The target is an NlpC/P60 domain-containing protein from Actinomycetes.

Target sequence: MDFGHSGEASRVAARAPVSSAPVSGRAKVAVETALAQVGDAYIYGAEGPDSFDCSGLTSYAWSAAGVSLPRSSGDQAGVGTPVSASQLQPGDLVFYYDPISHVGMYIGNGQIVDAANPSAGVRATSLYSMPYSGAVRVG

Starting minibinder sequence: MSRRERELQRKRRRFAEIERLLERLHRRLRREGREEEFVREGMKIILEEAEDPHERDRAMFMMLAMAAQ

Structure prediction before any mutation:
């Protein structure tokens, strides 16, 4: 009995732990940059400085922090380190819909900033205002 | 008009064409009692027509908004 299968726990593939580090200085810059854009227009294809689409806003904000992101929301979901909803920190990228077709930035307190659509523009809204699909930490 | 502005204008015209294709599909499937097929059939259009991942993701988001009407 004792020889046999105590290895179940040790056979679980170790996944790299999600970072538990404090919010980085880069993340603070990204959040401050994204928040400064609240009220700006949503325009398809826009990447700033005056107007944005969803992944254009996240790219603009993280570029100000020295981090380059891919252009599309789906590709942004493949960068950095996956983060569970319970581990979200300000600056994390949050993704929506299946297949993923929208992205925002977590700003704490259950809120995100996103460039949503032409009527809403760049706004702050609830983390779960849209169908949540996952999150990544990029800096 | 700068080169960057001309490129953005072209991208926006292309995106508007994808929007029109999806709108026509949506109306047709509603008339035929097949609206539940809209997202599946719309994805085929988007994957065929979109020229890059960004355009694909924007078109998918728009399609999902249409489906919620």
């Amino acid at each position: 009995m004792d020889f046999g299968h105590s290895g179940e726990a040790s056979r679980v593939a170790a996944r790299a732990p999600v970072s538990s580090a404090p919010v980085s200085g880069r993340a603070k810059v990204a959040v401050e940059t994204a928040l400064a854009q609240v009220g700006d227009a949503y325009i398809y294809g826009a990447e700033g400085p005056d107007s944005f689409d969803c992944s254009g806003l996240t790219s603009y904000a993280w570029s100000a922090a020295g981090v380059s992101l891919p252009r599309s929301s789906g590709d942004q979901a493949g960068v950095g380190t996956p983060v569970s909803a319970s581990q979200l920190q300000p600056g994390d990228l949050v993704f929506y819909y299946d297949p993923i077709s929208h992205v925002g930035m977590y700003i704490g307190n259950g809120q995100i900033v996103d460039a949503a659509n032409p009527s809403a523009g760049v706004r702050a809204t609830s983390l779960y205002s849209m169908p949540y699909s996952g999150a990544v930490r990029v800096g | 008009m700068s080169r960057r502005e001309r490129e953005l204008q072209r991208k926006r015209r292309r995106f508007a064409e994808i929007e029109r294709l999806l709108e026509r599909l949506h109306r047709r499937l509603r008339r035929e009692g097949r609206e539940e097929e809209f997202v599946r059939e719309g994805m085929k259009i988007i994957l065929e027509e979109a020229e890059d991942p960004h355009e694909r993701d924007r078109a998918m988001f728009m399609m999902l908004a249409m489906a919620a009407q």

All structures and outcomes here are computed predictions, and none has been confirmed by experiment.

## Design 1: E55M

Binder residue E55, on helix 3, only grazes target Y44. With E55M in place, the binder is predicted to hold the target far more tightly than the starting sequence does, and this design becomes the incumbent. The methionine lies against Y44, and binder R12 now also rests on that tyrosine. A flexible nonpolar side chain probably suits the aromatic ring better than a carboxylate, which is costly to remove from water.

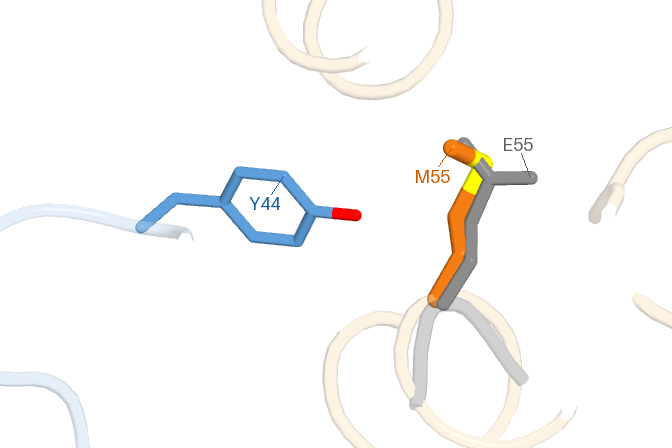
E55M beside target Y44, with the old side chain in gray, the new one in orange and the target in blue. Dashes in these pictures mark polar contacts in a single prediction; the description keeps to bonds found in a majority of the models.

## Design 2: L8F

Binder L8, on helix 1, rests against target G45. L8F: a much worse binder by prediction, so the leucine stays. The variant has no reliably modelled binding pose, and its contacts cannot be read. One possibility is that a rigid ring is too bulky to sit this close to the target's backbone.

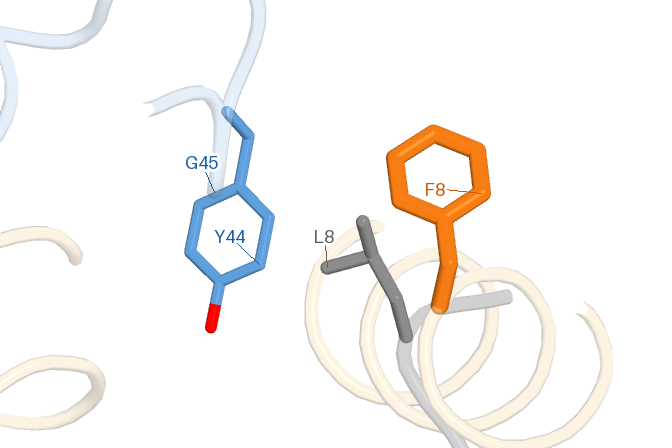
L8F, superimposed on the earlier design's pose, with target Y44 and G45.

## Design 3: R58E

On binder helix 3, R58 hydrogen-bonds to target Y42 and the backbone of S101, and lies against Y44, D53 and C54. For the R58E variant, we expect stronger binding than the incumbent's, and the swap is carried forward.

The glutamate keeps the contacts with target Y42, Y44 and D53, and bonds to the backbone of C54 instead of S101. Binder F61 gains contact with target A116, while binder D57 loses its bond to the backbone of target S73. A carboxylate is a good acceptor for a backbone amide, which may help offset its closeness to the negatively charged D53.

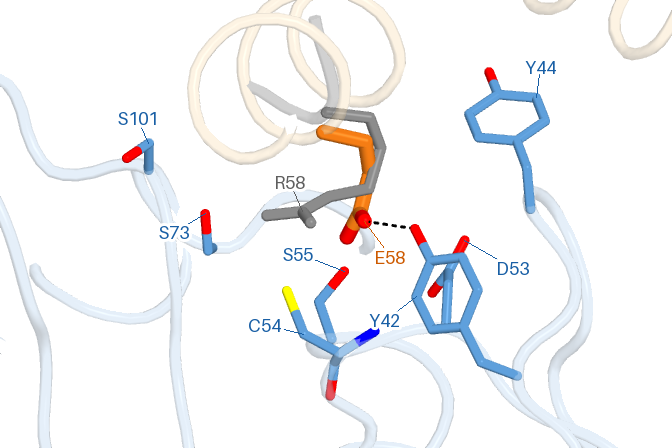
R58E among target Y42, Y44, D53, C54 and S101.

## Design 4: E58L

Binder E58 hydrogen-bonds to target Y42 and the C54 backbone while sitting near the like charge of D53. Once E58L is made, the modelled binder holds the target more loosely, and the glutamate is retained. Leucine still touches target Y44 and D53 and removes the repulsion, but its side chain cannot hydrogen-bond. The polar contacts appear to be worth more than the relief from like charge.

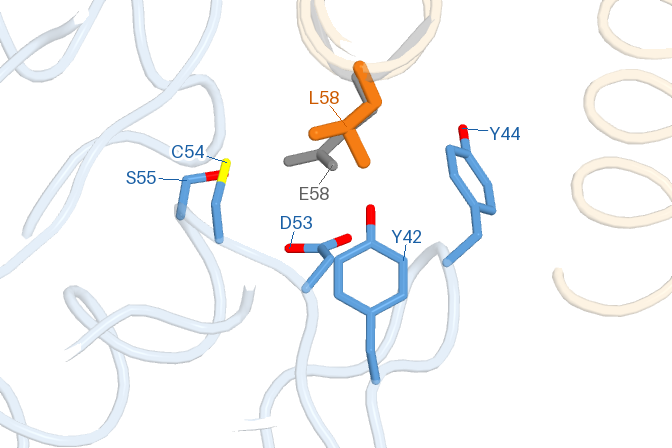
E58L with target Y42, Y44, D53 and C54.

## Design 5: R12F

R12, on binder helix 1, lies along target Y44 and hydrogen-bonds to its backbone. R12F gives a far worse predicted binder, and the incumbent stands. Phenylalanine merely brushes target I43 and Y44, and binder L8 loses contact with target G45. The ring apparently replaces neither the arginine's hydrogen bond nor the close fit of its flexible chain.

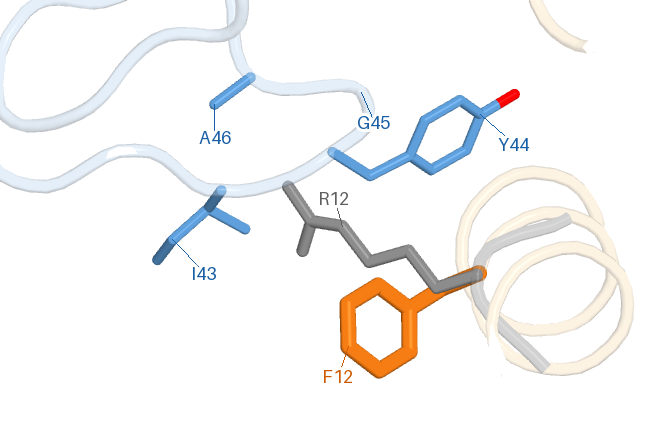
R12F next to target I43, Y44, G45 and A46.

## Design 6: F61D

From binder helix 3, F61 contacts target Y97, S101, H102, A116 and M130. For the F61D variant, we expect binding on par with the incumbent's, and the swap is not kept. Aspartate reaches only S101 and H102, but forms a hydrogen bond with the histidine. That bond may compensate for the lost nonpolar surface.

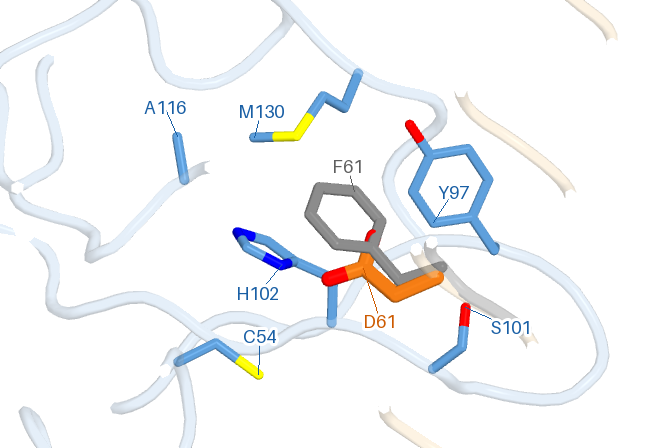
F61D with target Y97, S101, H102, A116 and M130.

## Design 7: R12L

This swap replaces binder R12, with its packing and backbone hydrogen bond at target Y44, by an aliphatic residue. With R12L in place, the binder is predicted to bind far more loosely, so the arginine remains. Leucine preserves contact with Y44 but offers its backbone no donor. Together with R12F, this suggests that nonpolar contact alone is insufficient at this position.

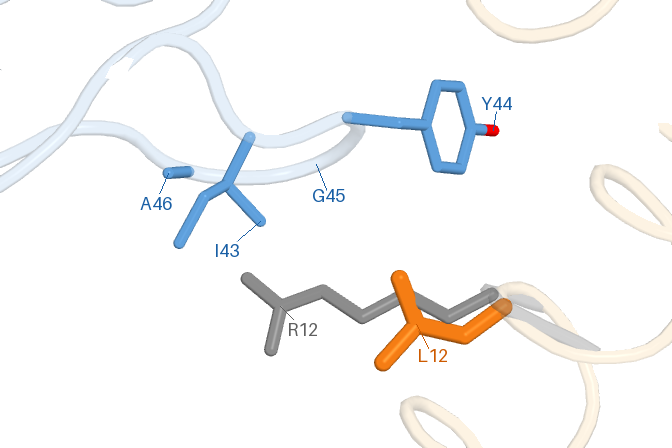
R12L alongside target I43, Y44, G45 and A46.

## Design 8: D57T

Binder D57, on helix 3, hydrogen-bonds to S73 and the backbone of G74, both in a target helix. D57T: a much worse binder in the prediction, leaving the incumbent unchanged. No dependable pose emerges for the variant, so any explanation rests on the aspartate's contacts. A neutral, branched threonine is probably a poor substitute for a carboxylate that accepts bonds from hydroxyl and backbone amide groups.

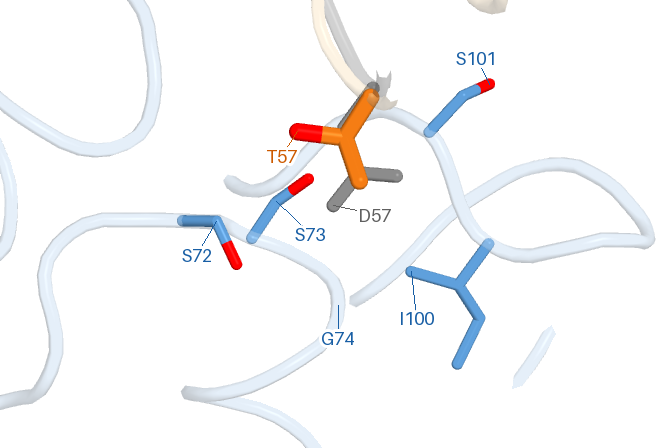
D57T near target S72, S73 and G74.

## Design 9: F15L

F15, on binder helix 1, sits against target Y44. For the F15L variant, we expect much weaker binding than the incumbent's, and the phenylalanine is kept. Leucine still touches Y44, but binder M55 no longer does, and binder E58 shifts its packing from target D53 to Y42. An aromatic ring at position 15 may help organize the neighboring side chains around Y44.

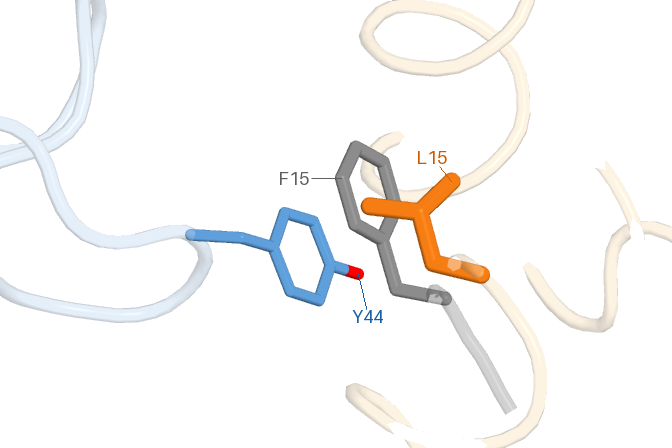
F15L against target Y44.

## Design 10: L8P

Proline replaces binder L8, the helix 1 residue that covers target G45. Once L8P is introduced, the binder is computed to bind more loosely, and the swap is dropped. Proline makes no persistent contact with the target, and binder R12 stops resting against target Y44. Its short reach and its tendency to distort helices could both contribute.

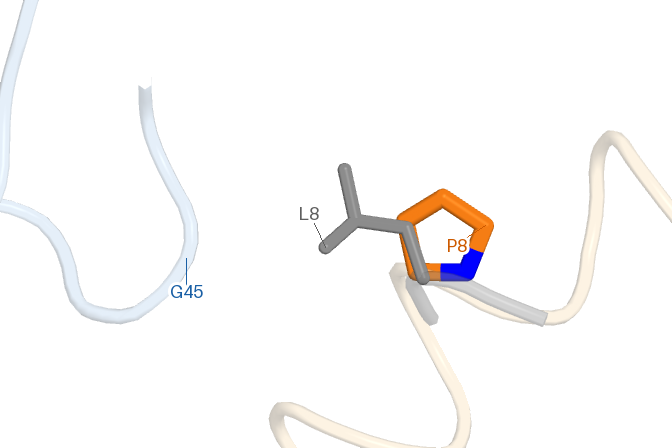
L8P with target G45.

## Design 11: L64Y

Binder L64, near the end of helix 3, leans on target Y97. L64Y yields a better predicted binder and joins E55M+R58E in the incumbent. The tyrosine has the same partner as the leucine, so the contacts alone do not explain the gain. A broader aromatic surface against Y97 is one plausible reason.

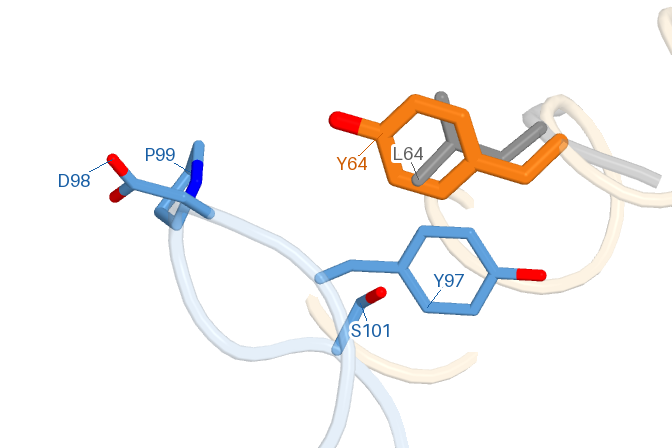
L64Y beside target Y97, D98, P99 and S101.

## Design 12: L8Y

Binder L8, still in contact with target G45, is exchanged for tyrosine. For the L8Y variant, binding is expected to be weaker than the incumbent's, so leucine stays. The tyrosine maintains contact with G45, but binder R12 loses its hydrogen bond to the backbone of target Y44. Read alongside L8F, this suggests that a large ring here disturbs the seating of helix 1.

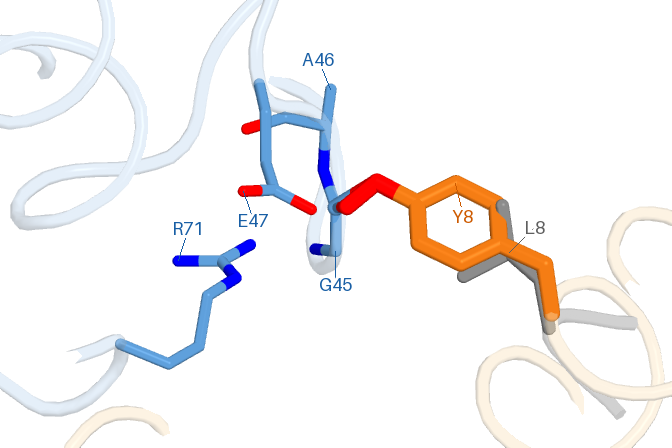
L8Y near target G45, A46, E47 and R71.

## Design 13: H54E

H54, on binder helix 3, touches target Y44, R71 and S72 and hydrogen-bonds to D53 and R71. With H54E in place, the modelled binder holds the target more loosely, and the histidine is retained.

The glutamate forms a salt bridge with target R71 and hydrogen bonds to Y44 and the G45 backbone. Elsewhere, binder D57 gains bonds to target S72 and the S73 backbone, and binder Y64 bonds to the backbone of target D98. However, the bond to target D53 gives way to a close approach of like charges. That penalty may outweigh the additions, especially with binder E58 already near D53.

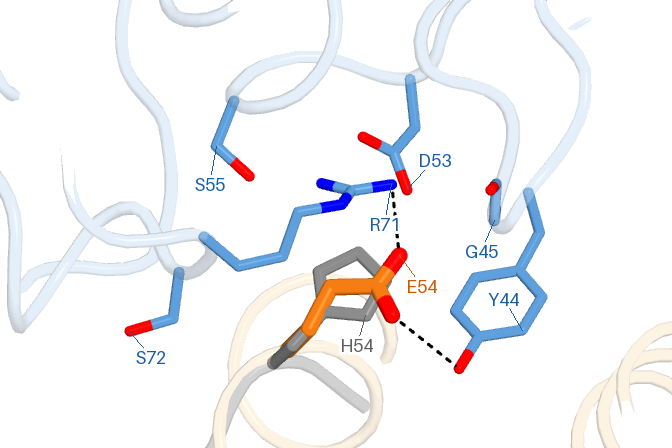
H54E among target Y44, G45, D53, R71 and S72.

## Design 14: F15Y

This swap adds a hydroxyl to binder F15, whose ring meets target Y44. F15Y: essentially no change in predicted binding, and the incumbent stands. Tyrosine contacts Y44 as phenylalanine does, with no new hydrogen bond to the target. The ring seems to supply what matters, while the hydroxyl is simply tolerated.

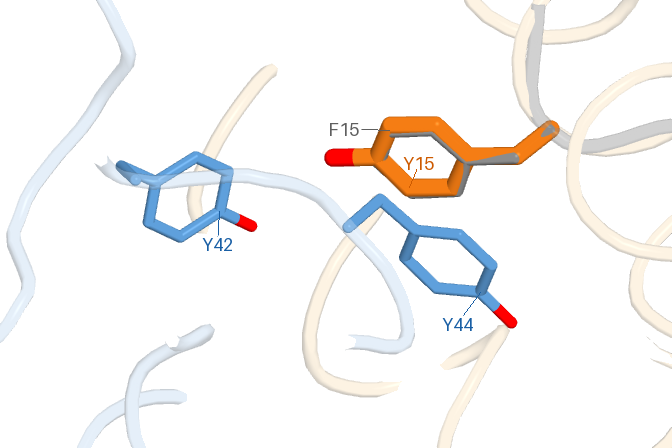
F15Y with target Y42 and Y44.

## Design 15: F61H

Binder F61 spans target Y97, S101, H102, A116 and M130. For the F61H variant, we expect binding comparable to the incumbent's, and phenylalanine remains. Histidine keeps contact with Y97, S101 and H102, loses M130, and hydrogen-bonds to H102 and the A116 backbone. Binder E58 also settles against target C54. As with F61D, polar bonds appear to balance a smaller packing surface.

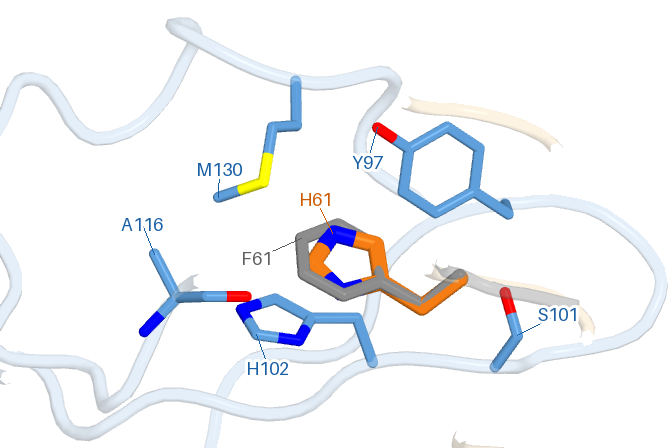
F61H surrounded by target Y97, S101, H102, A116 and M130.

## Design 16: H54S

Binder H54 links target D53 and R71 through hydrogen bonds and also touches Y44 and S72. Once H54S is made, the binder is predicted to bind more loosely, and the swap is set aside. Serine reaches only S72, although binder Y64 gains contact with target S101. Both replacements at position 54 lose the bond to D53, which suggests that histidine's value lies in engaging that acid and R71 together.

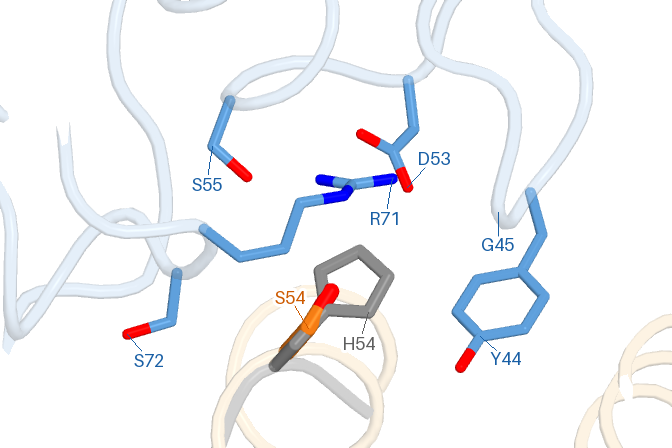
H54S with target Y44, D53, R71 and S72.

## Design 17: A65Q

A65, late in binder helix 3, has no lasting contact with the target. A65Q: a better binder by prediction, and the new incumbent. Glutamine lies against target N117 and hydrogen-bonds to it and to the backbone of A116. The longer side chain probably helps by bringing an amide to loop groups beyond alanine's reach.

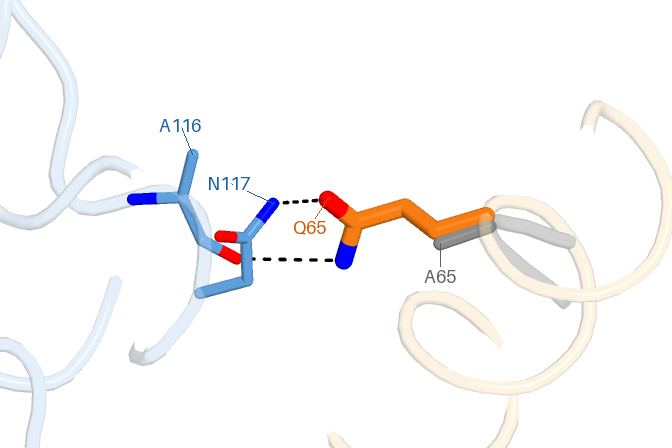
A65Q beside target A116 and N117.

## Design 18: F15W

Tryptophan enlarges the ring that binder F15 presents to target Y44. For the F15W variant, binding is expected to be about level with the incumbent's, and the swap is not carried forward. The indole rests on Y44 without gaining other partners. Since phenylalanine, tyrosine and tryptophan fare alike and leucine fares much worse, aromatic character seems more important here than ring size.

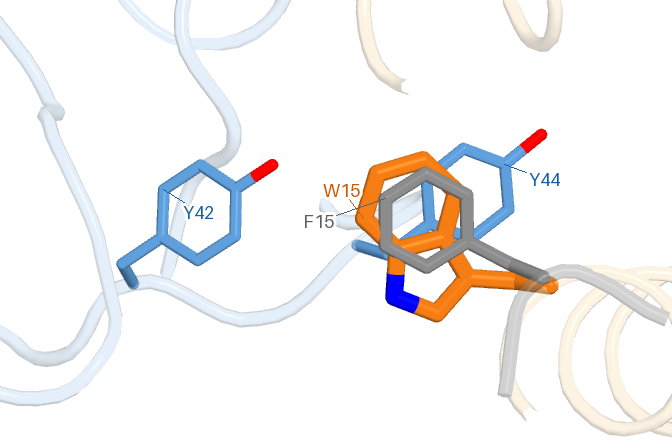
F15W near target Y42 and Y44.

## Design 19: M60Q

Binder M60, on helix 3, lies across target P99 and S101. With M60Q in place, the binder is predicted to bind about as before, so methionine stays. Glutamine gives up that packing and hydrogen-bonds to S101 instead, apparently an even exchange.

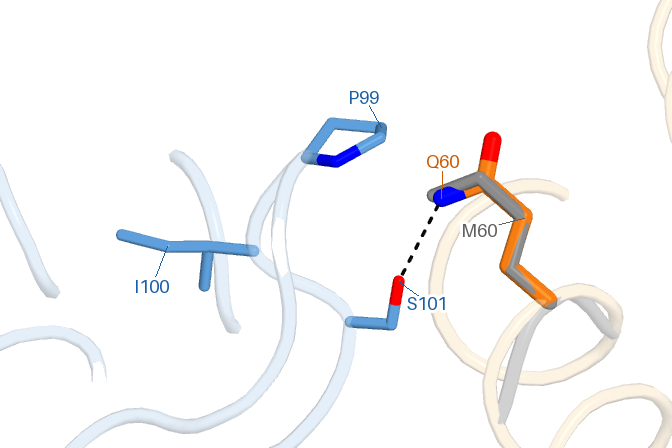
M60Q with target P99, I100 and S101.

## The final design

The best design overall is E55M+R58E+L64Y+A65Q, which is predicted to bind far better than the starting sequence and has a confidently modelled interface. All of its swaps lie on helix 3.

Final sequence: MSRRERELQRKRRRFAEIERLLERLHRRLRREGREEEFVREGMKIILEEAEDPHMRDEAMFMMYQMAAQ

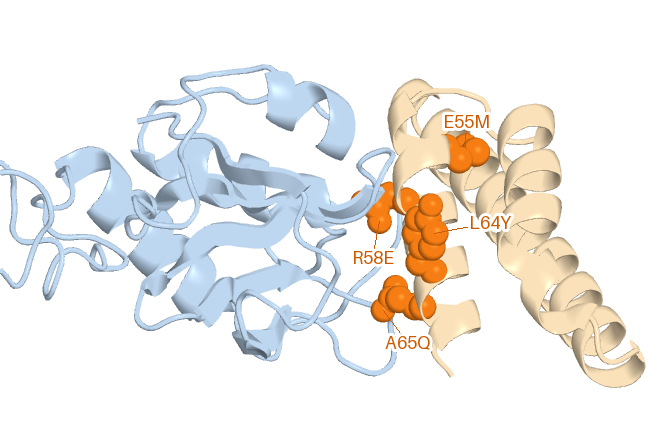
The final complex, with the target in pale blue, the binder in pale orange and the side chains of E55M+R58E+L64Y+A65Q as orange spheres.

## What the target wants from a binder

The predictions favor a binder that surrounds target Y44, with an aromatic ring at binder position 15, methionine at 55, and arginine at 12 to bond with the tyrosine's backbone. Leucine at 8 covers the adjacent target G45. Binder R4 forms a salt bridge with target E47 in the final model, although no swap tests its value.

The preferred polar contacts are binder H54 with target D53 and R71, binder D57 with target S73 and G74, and binder E58 with target Y42 and C54. Farther along helix 3, predicted binding benefits from tyrosine at 64 against target Y97 and glutamine at 65 reaching target A116 and N117. Binder positions 60 and 61 are more permissive, accepting the polar residues tried there with little effect.

The predictions argue against aromatic rings or proline at binder position 8, nonpolar replacements for R12 or E58, leucine at 15, glutamate or serine at 54, and threonine at 57. They tend to favor preserving hydrogen bonds to the target's backbone, and they do not reward every added contact.